# Substitutions in a minibinder against a bacterial acyl-CoA thioesterase

The target is a bacterial acyl-CoA thioesterase, an enzyme that hydrolyses the thioester bond between an acyl group and coenzyme A. Its site consists of an exposed β-strand, a neighbouring helix and the surrounding loops. All structures and effects described here come from computational prediction, not from measurement.

Target sequence: MKIFSYTTCIREHHLDGFGHVNNATYLELFEEARWEVITQGGYSWNDVQKERKGPVILELSVQFKKELLVREKIRIETQCVSYERVVAELEQKIFNEANELCTVARFKFALFDMEKRKLLKPTERWLKALGL

Starting minibinder, 85 residues: SRIRVRIRREDGRPVLELTAPFTIEEIQRNGRAATVRVAAELMREMGVDPASGISIFARATEDEDGIWTILATARELTPEELRRN

Predicted complex (target, then binder):
Amino acid sequence: MKIFSYTTCIREHHLDGFGHVNNATYLELFEEARWEVITQGGYSWNDVQKERKGPVILELSVQFKKELLVREKIRIETQCVSYERVVAELEQKIFNEANELCTVARFKFALFDMEKRKLLKPTERWLKALGL
Amino acid sequence: SRIRVRIRREDGRPVLELTAPFTIEEIQRNGRAATVRVAAELMREMGVDPASGISIFARATEDEDGIWTILATARELTPEELRRN
Repeated sequence: MKIFSYTTCIREHHLDGFGHVNNATYLELFEEARWEVITQGGYSWNDVQKERKGPVILELSVQFKKELLVREKIRIETQCVSYERVVAELEQKIFNEANELCTVARFKFALFDMEKRKLLKPTERWLKALGL
Repeated sequence: SRIRVRIRREDGRPVLELTAPFTIEEIQRNGRAATVRVAAELMREMGVDPASGISIFARATEDEDGIWTILATARELTPEELRRN
């Protein structure tokens, strides 16, 4: 299964009033990395809106092991580690400039039909976008 | 408020729980991060510092009436979890 890499930098607007990266910011960074994966794999935001089928998060876990520092270049690795019928598991890891593992997230997600309001089995296009 | 907050104990340690019902439209509108945003809001509101040594878990489930509920919890990482990878 393919591991995707997304690089960005921590900026001052990511920080809360105490100088720490806000928890919501971590989730936004993970989301950016996920959209890069599926968009580059041919399943863009516009495709989601046109087809009315897109990702929905069912479950997550996040382990905060080490703080991210302002102005630090970070790397977010993303990998779909399993796909069982309708539910996928995605792992995302954030590494700092020193290549230390700072944050580990796991997501259970599915392809959701917005019109029929139900979870869908993956299509070949969806699997390909996830590097499967 | 549609959000309910409670504290339960697991092995003598407090676990912060947040329960929030959502419609399908609300999940899709916020659904990429709805579960995690609810968990993050709980942690901020209860004063849990997530800078390091913390694990957040959140899950969305659908009941038999089609109502979605998000359960979110927060706990300390174990020493093994801190060392892993």

Strand 3 of the binder, from Gly53 to Ala60, pairs through backbone hydrogen bonds with target Phe64, Val62, Leu60 and Leu58. Binder helix 2 rests against target Asn23 and Leu27, and the binder's C-terminal segment gathers around target Lys65. Each step modifies the running best, initially this starting design, and is compared with it.

## The binder's helices and the start of strand 3

Step 1 makes the substitutions Q28V/E81S. Binder Gln28, in helix 1, grazes target Pro55, while Glu81, in helix 3, hydrogen-bonds through its backbone to target Lys65. The variant is predicted to bind worse. It has no reliable placement on the target, and the effects of the two substitutions cannot be separated.

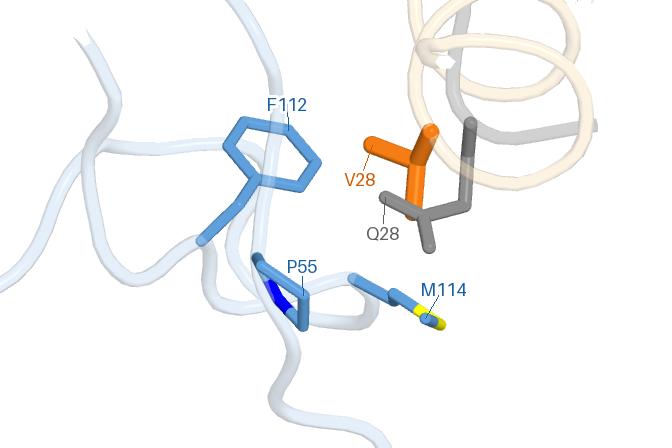
Q28V is shown near target Pro55, Phe112 and Met114, with the old side chain in gray, the new one in orange and target residues in blue. Dashes in these pictures mark polar contacts in a single prediction; only those that persist from model to model count as bonds in the text.

Step 2, R32D/E81M, changes binder Arg32, which lies in helix 2 and lightly touches target Ile57, along with Glu81 at the target Lys65 contact. The calculation disfavors the pair and finds no dependable binding arrangement. A short, charged aspartate may be a poor neighbour for isoleucine, although losing the glutamate could matter as much.

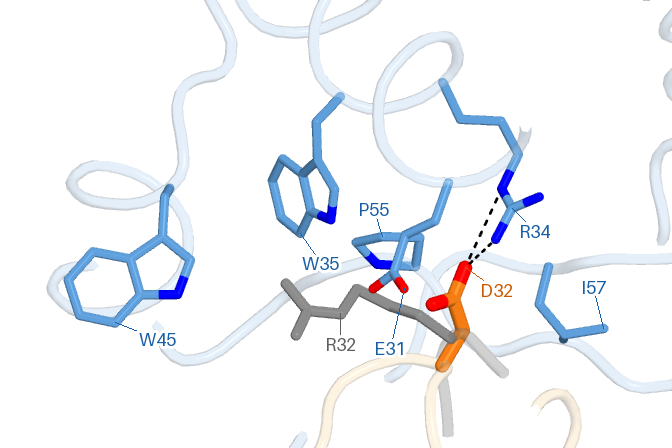
R32D is shown with nearby target residues, including Trp35, Pro55 and Ile57.

In step 3, G53V adds a branched side chain at the start of binder strand 3, where glycine pairs with the backbone of target Phe64. Predicted binding is worse, and the binder's position becomes uncertain. This spot may offer little room, or may require backbone angles that glycine adopts most easily.

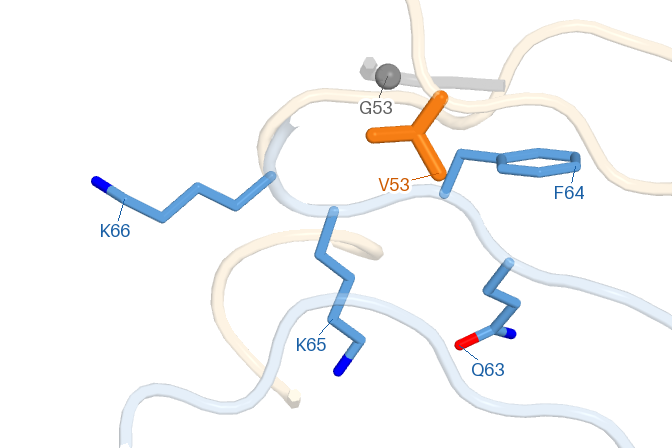
G53V is overlaid on the earlier design's pose, beside target Gln63, Phe64, Lys65 and Lys66.

Step 4 is E81W alone, at the binder residue whose backbone bonds to target Lys65. It is disfavored by the calculation, which yields no well-defined complex. Tryptophan retains the backbone groups, so the cause plausibly lies in its bulk or in the loss of negative charge near the lysine.

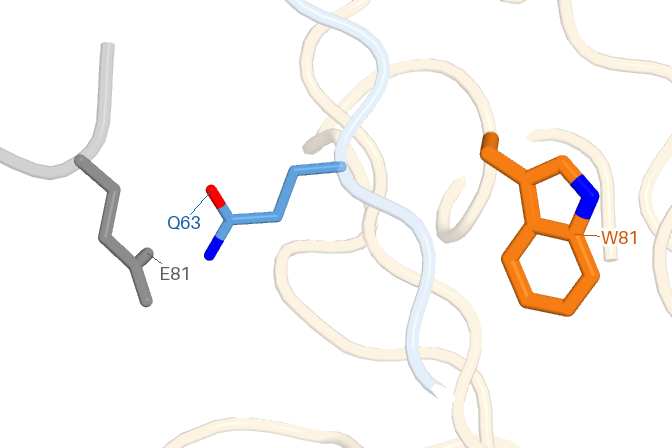
E81W is overlaid on the earlier design's pose, next to target Gln63.

Step 5, E25R, reverses the charge of a binder helix 1 residue that only brushes target Arg117. This design is predicted to bind worse and cannot be placed with confidence. Repulsion between the two arginines is a likely reason, since charges interact even without close packing.

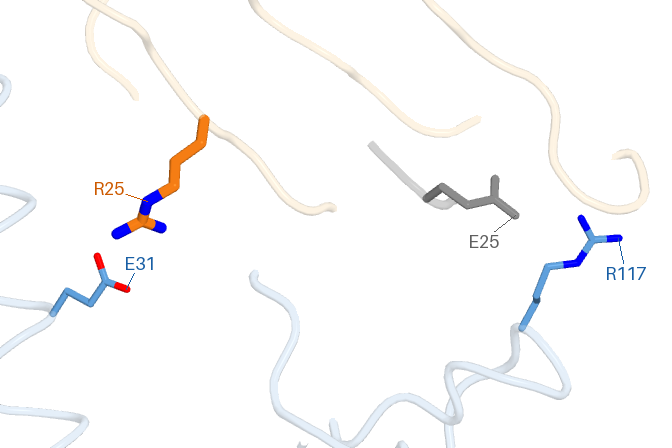
E25R is overlaid on the earlier design's pose, with target Glu31 and Arg117.

## The loop beside target Gln63 and Lys65

Step 6 introduces L77F in a binder loop, where leucine lies against target Gln63 and Lys65. The calculation favors the running best over this variant, whose docking is unresolved. A rigid ring may fit less well than leucine against the aliphatic portions of these polar side chains.

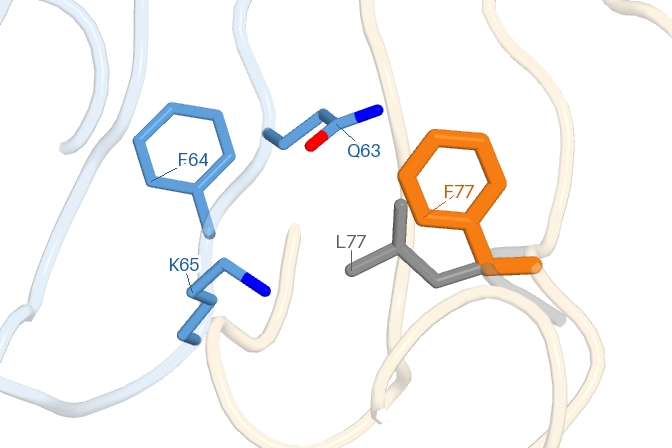
L77F is shown beside target Gln63, Phe64 and Lys65.

Step 7, I54V/L77V, shortens the same leucine and also binder Ile54, a backbone partner of target Phe64. The result is worse predicted binding, with no trustworthy structure from which to read contacts. Smaller side chains may leave gaps in the packing, but neither substitution is tested alone.

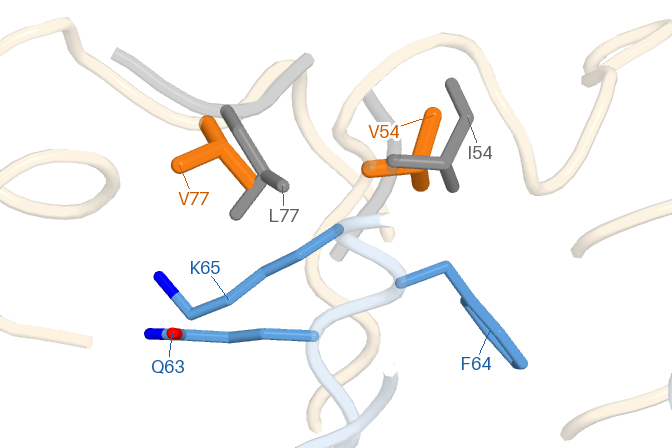
I54V/L77V is shown with target Gln63, Phe64 and Lys65.

With L77N, step 8 replaces the leucine resting on target Gln63 and Lys65 with a polar residue of similar size. Asparagine is disfavored, and the complex is left poorly defined. Together with the phenylalanine result, this suggests that both the shape and the nonpolar character of leucine matter.

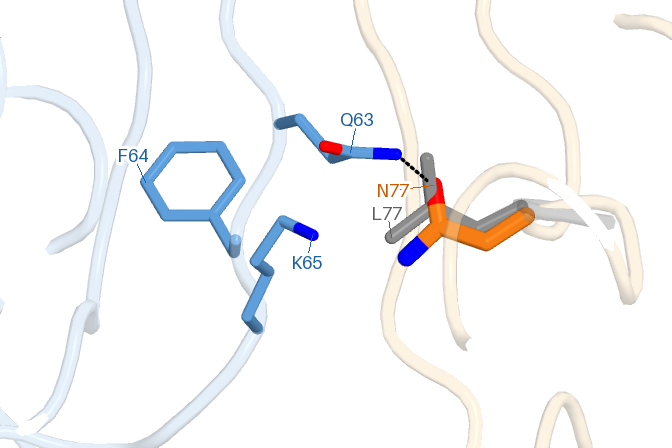
L77N is shown next to target Gln63, Phe64 and Lys65.

## The paired strands

Step 9, G53Y, places an aromatic residue at the binder glycine that pairs with target Phe64. The variant is predicted to bind worse. No convincing pose emerges, possibly because tyrosine crowds this end of the paired strands.

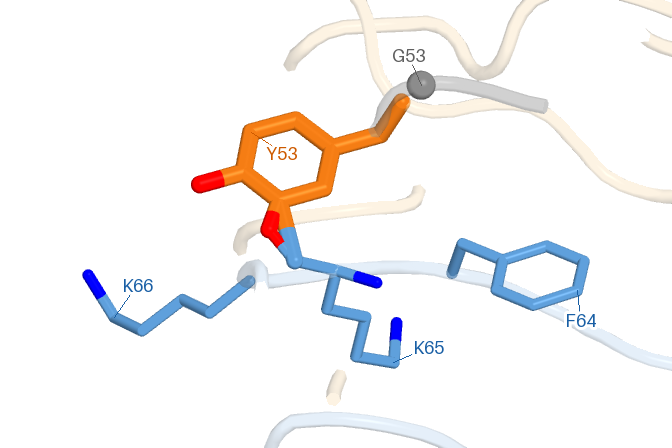
G53Y is shown with target Phe64, Lys65 and Lys66.

Step 10 makes R59H in binder strand 3, where arginine lies against target Glu59 and forms a salt bridge with it. Predicted binding is essentially unchanged, and the substitution is not carried forward. Histidine keeps the packing and replaces the salt bridge with a hydrogen bond, so a polar partner may be sufficient for this glutamate.

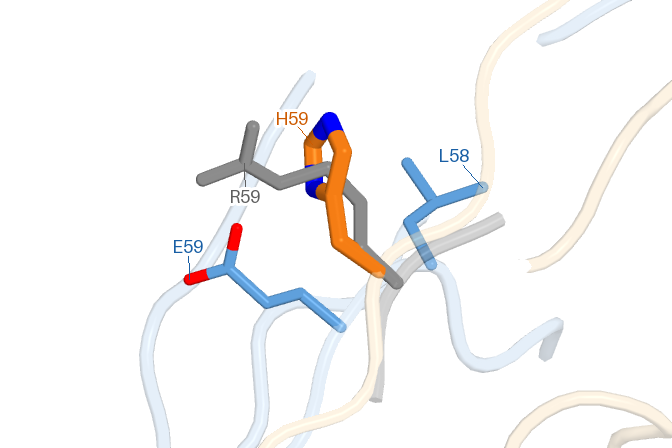
R59H is shown beside target Leu58 and Glu59.

Step 11 puts leucine in place of the binder glycine opposite target Phe64, as G53L. The calculation disfavors it and gives no reliable orientation. Valine, tyrosine and leucine differ in shape yet fare alike, which points to a need for glycine's small size or flexibility. The starting design remains the running best.

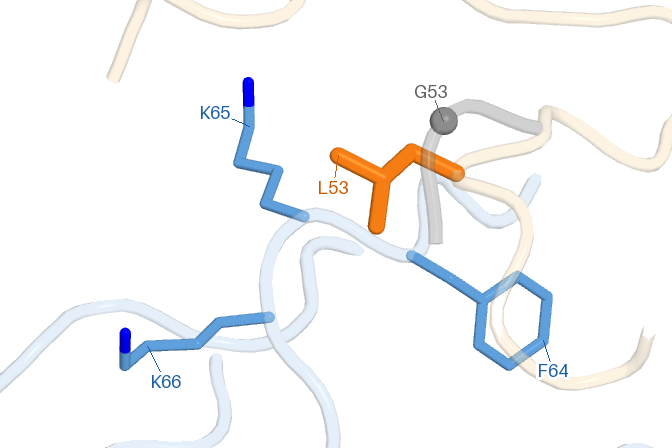
G53L is shown near target Phe64, Lys65 and Lys66.

## Helix 2 and the margins of the site

Step 12 is M46Q/R84A. Binder Met46, in helix 2, has no consistent target contact, and Arg84, near the C terminus, bonds through its backbone to target Lys65. The variant is predicted to bind far better and becomes the running best. Gln46 still makes no stable contact, and Ala84 preserves the backbone bond. Elsewhere, binder Arg44 now meets target Phe18, and binder Ala51 meets target His20. Removing a positive charge near the lysine may help, or glutamine may let helix 2 settle differently, but neither can be credited alone.

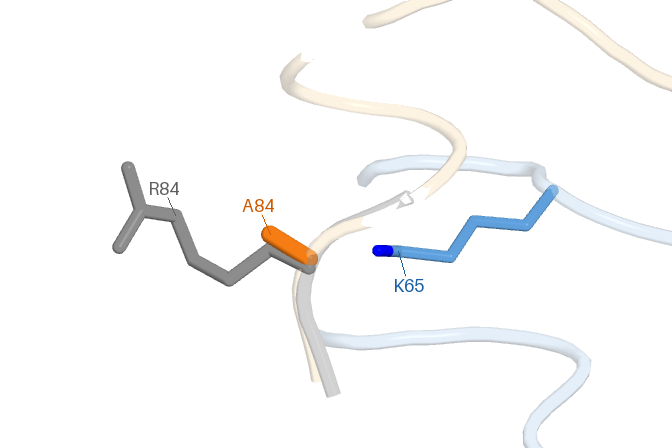
R84A is shown with target Lys65.

Step 13, L77W, enlarges the binder residue that sits on target Gln63 and Lys65. It is strongly disfavored by the calculation. Tryptophan still touches both, but other contacts of the running best disappear: the hydrogen bond from binder Gln28 to the backbone of target Ile57, the packing of binder Ser52 against target Lys66, and the backbone bond from binder Glu81 to target Lys65. Accommodating the large ring probably shifts the binder.

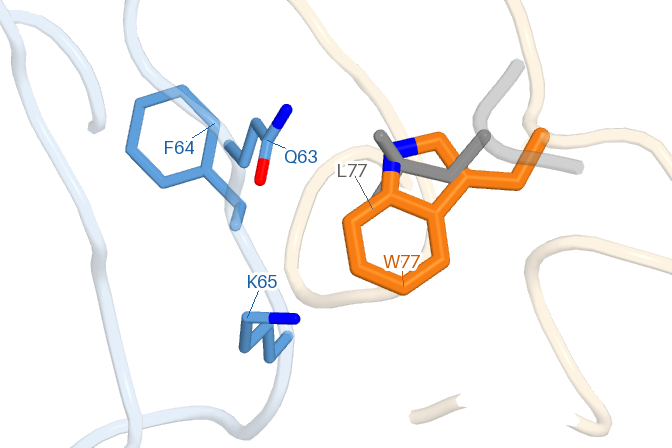
L77W is shown against target Gln63, Phe64 and Lys65.

Step 14, S52E/A60R, adds a charge at each end of strand 3. Binder Ser52 touches target Lys66, and binder Ala60 pairs with the backbone of target Leu58. Predicted binding is far worse, with no credible docked arrangement. Glutamate might be expected to suit a neighbouring lysine, while arginine could crowd the leucine, but their individual effects are unknown.

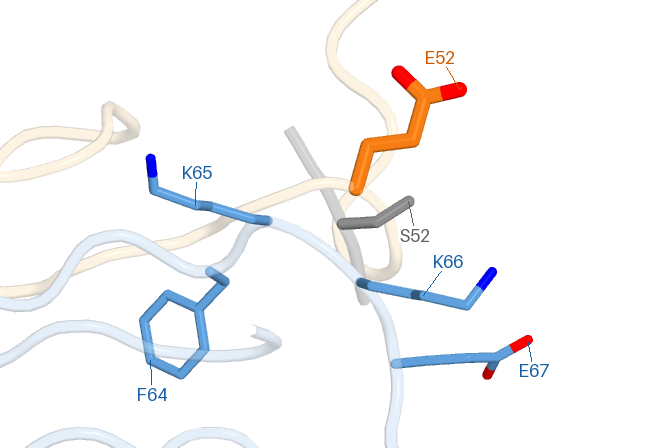
S52E is overlaid on the earlier design's pose, with target Phe64 through Glu67.

In step 15, T35V exchanges a hydroxyl for a methyl group at a binder helix 2 position with no persistent target contact. The calculation favors this substitution, and it joins M46Q/R84A in the running best. Valine gains no stable contact, while binder Ile24 and Trp68 lose their packing against target Phe112 and Leu58, respectively. The contacts do not explain the gain, which might arise within the binder's own fold.

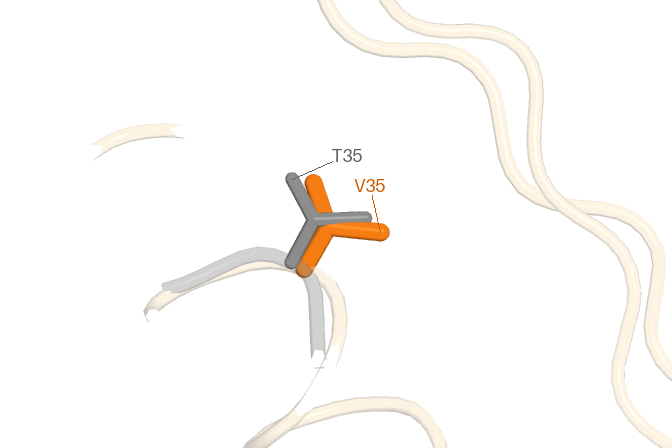
T35V is shown with no target residue close enough to be drawn.

## The target strand and its neighbouring helix

Step 16, G53D/A84W, alters two binder residues that make backbone hydrogen bonds, Gly53 with target Phe64 and Ala84 with target Lys65. The design is predicted to bind far worse, and its placement is unresolved. This agrees with the earlier replacements of Gly53, though the tryptophan may also contribute.

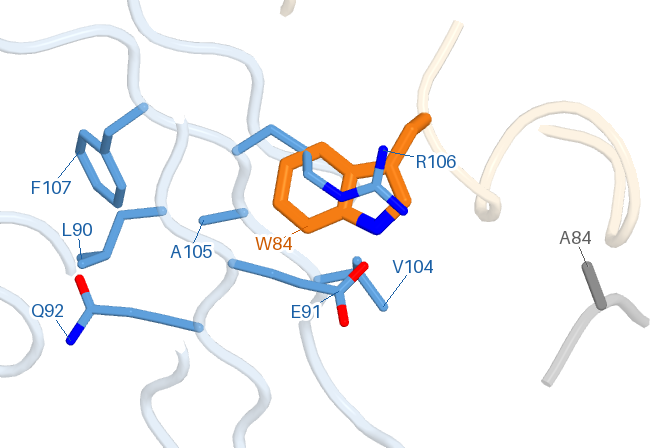
A84W is overlaid on the earlier design's pose, with target Leu90 through Gln92 and Val104 through Phe107.

Step 17 makes I56Q in binder strand 3, where isoleucine pairs with the backbone of target Val62 and lies against target Phe64. The calculation strongly disfavors glutamine and no longer defines a clear complex. Glutamine could in principle make the same backbone bonds, so lost hydrophobic packing is the likely cause.

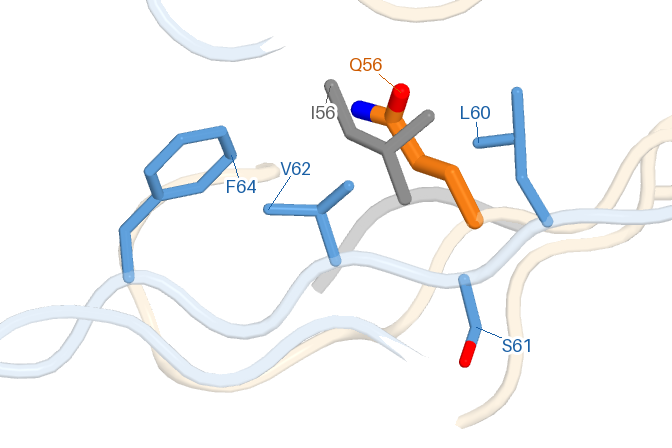
I56Q is shown with target Leu60, Ser61, Val62 and Phe64.

Step 18 is V36Y/L77S. Binder Val36, in helix 2, nestles against target Asn23, Ala24 and Leu27, while binder Leu77 contacts target Gln63 and Lys65. Binding is predicted to be far worse. The binder adopts a different pose, in which neither new residue consistently touches the target. Tyrosine may be too large for the space between the helices and serine too small and polar to replace leucine, and either could be responsible.

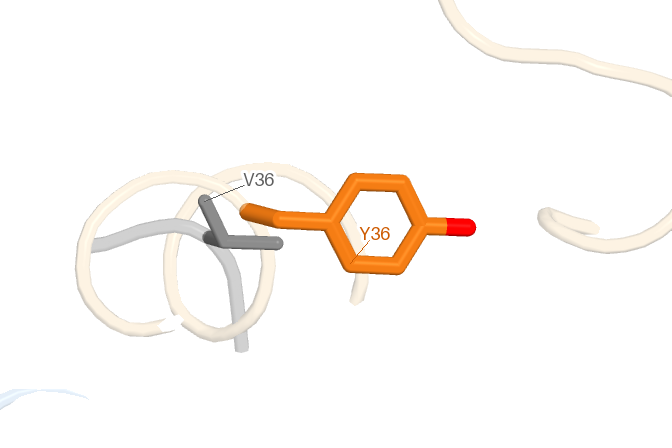
V36Y is shown with the old binder overlaid on the new pose and no target residue close enough to be drawn.

Step 19 introduces R32F in binder helix 2. In the running best, Arg32 hydrogen-bonds to the backbone of target Ile57 and lies across target Ile57 and Leu60. The variant is predicted to bind far better and is kept. Phenylalanine gives up the hydrogen bond but contacts target Ile57, Leu58, Glu59 and Leu60. Binder Ala51 and Trp68 regain their packing against target Glu67 and Leu58, respectively, and binder Arg59 recovers its salt bridge with target Glu59. An aromatic ring probably suits this largely nonpolar patch better than a charged group, and may help seat the adjacent strand.

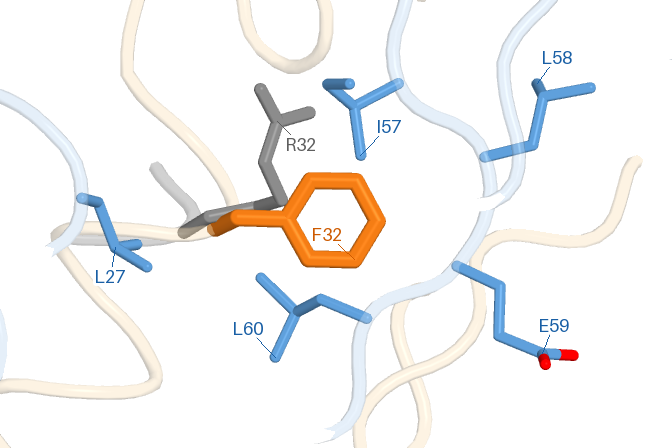
R32F is shown with target Leu27 and Ile57 through Leu60.

## The interface as a whole

The best design overall carries R32F/T35V/M46Q/R84A and is predicted to bind far better than the starting design.

Final sequence: SRIRVRIRREDGRPVLELTAPFTIEEIQRNGFAAVVRVAAELMREQGVDPASGISIFARATEDEDGIWTILATARELTPEELRAN

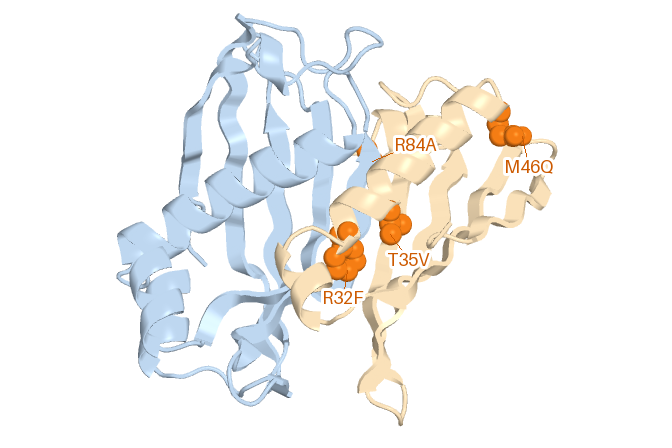
The final complex is shown with the target in pale blue, the binder in pale orange and side chains that differ from the start as orange spheres.

The predictions favor a binder that pairs a strand with target Leu58 through Phe64 and covers the adjoining surface with closely fitting nonpolar side chains. On the binder strand, they favor glycine at position 53 and hydrophobic isoleucine at 56, while either arginine or histidine at 59 can partner target Glu59. On helix 2, they favor phenylalanine at 32, over target Ile57 and Leu60, and probably a compact residue such as valine at 36, against the target helix.

At the margins, the favored binder keeps Glu25 for a salt bridge with target Arg117, Leu77 against target Gln63 and Lys65, and Glu81 near that lysine. Binder Val35 is favored without a steady target contact, and Gln46 and Ala84 are supported only as a pair. The calculations argue against larger residues at binder position 53, a polar residue at 56, aromatic or polar replacements at 77, tryptophan at 81, and a positive charge facing target Arg117.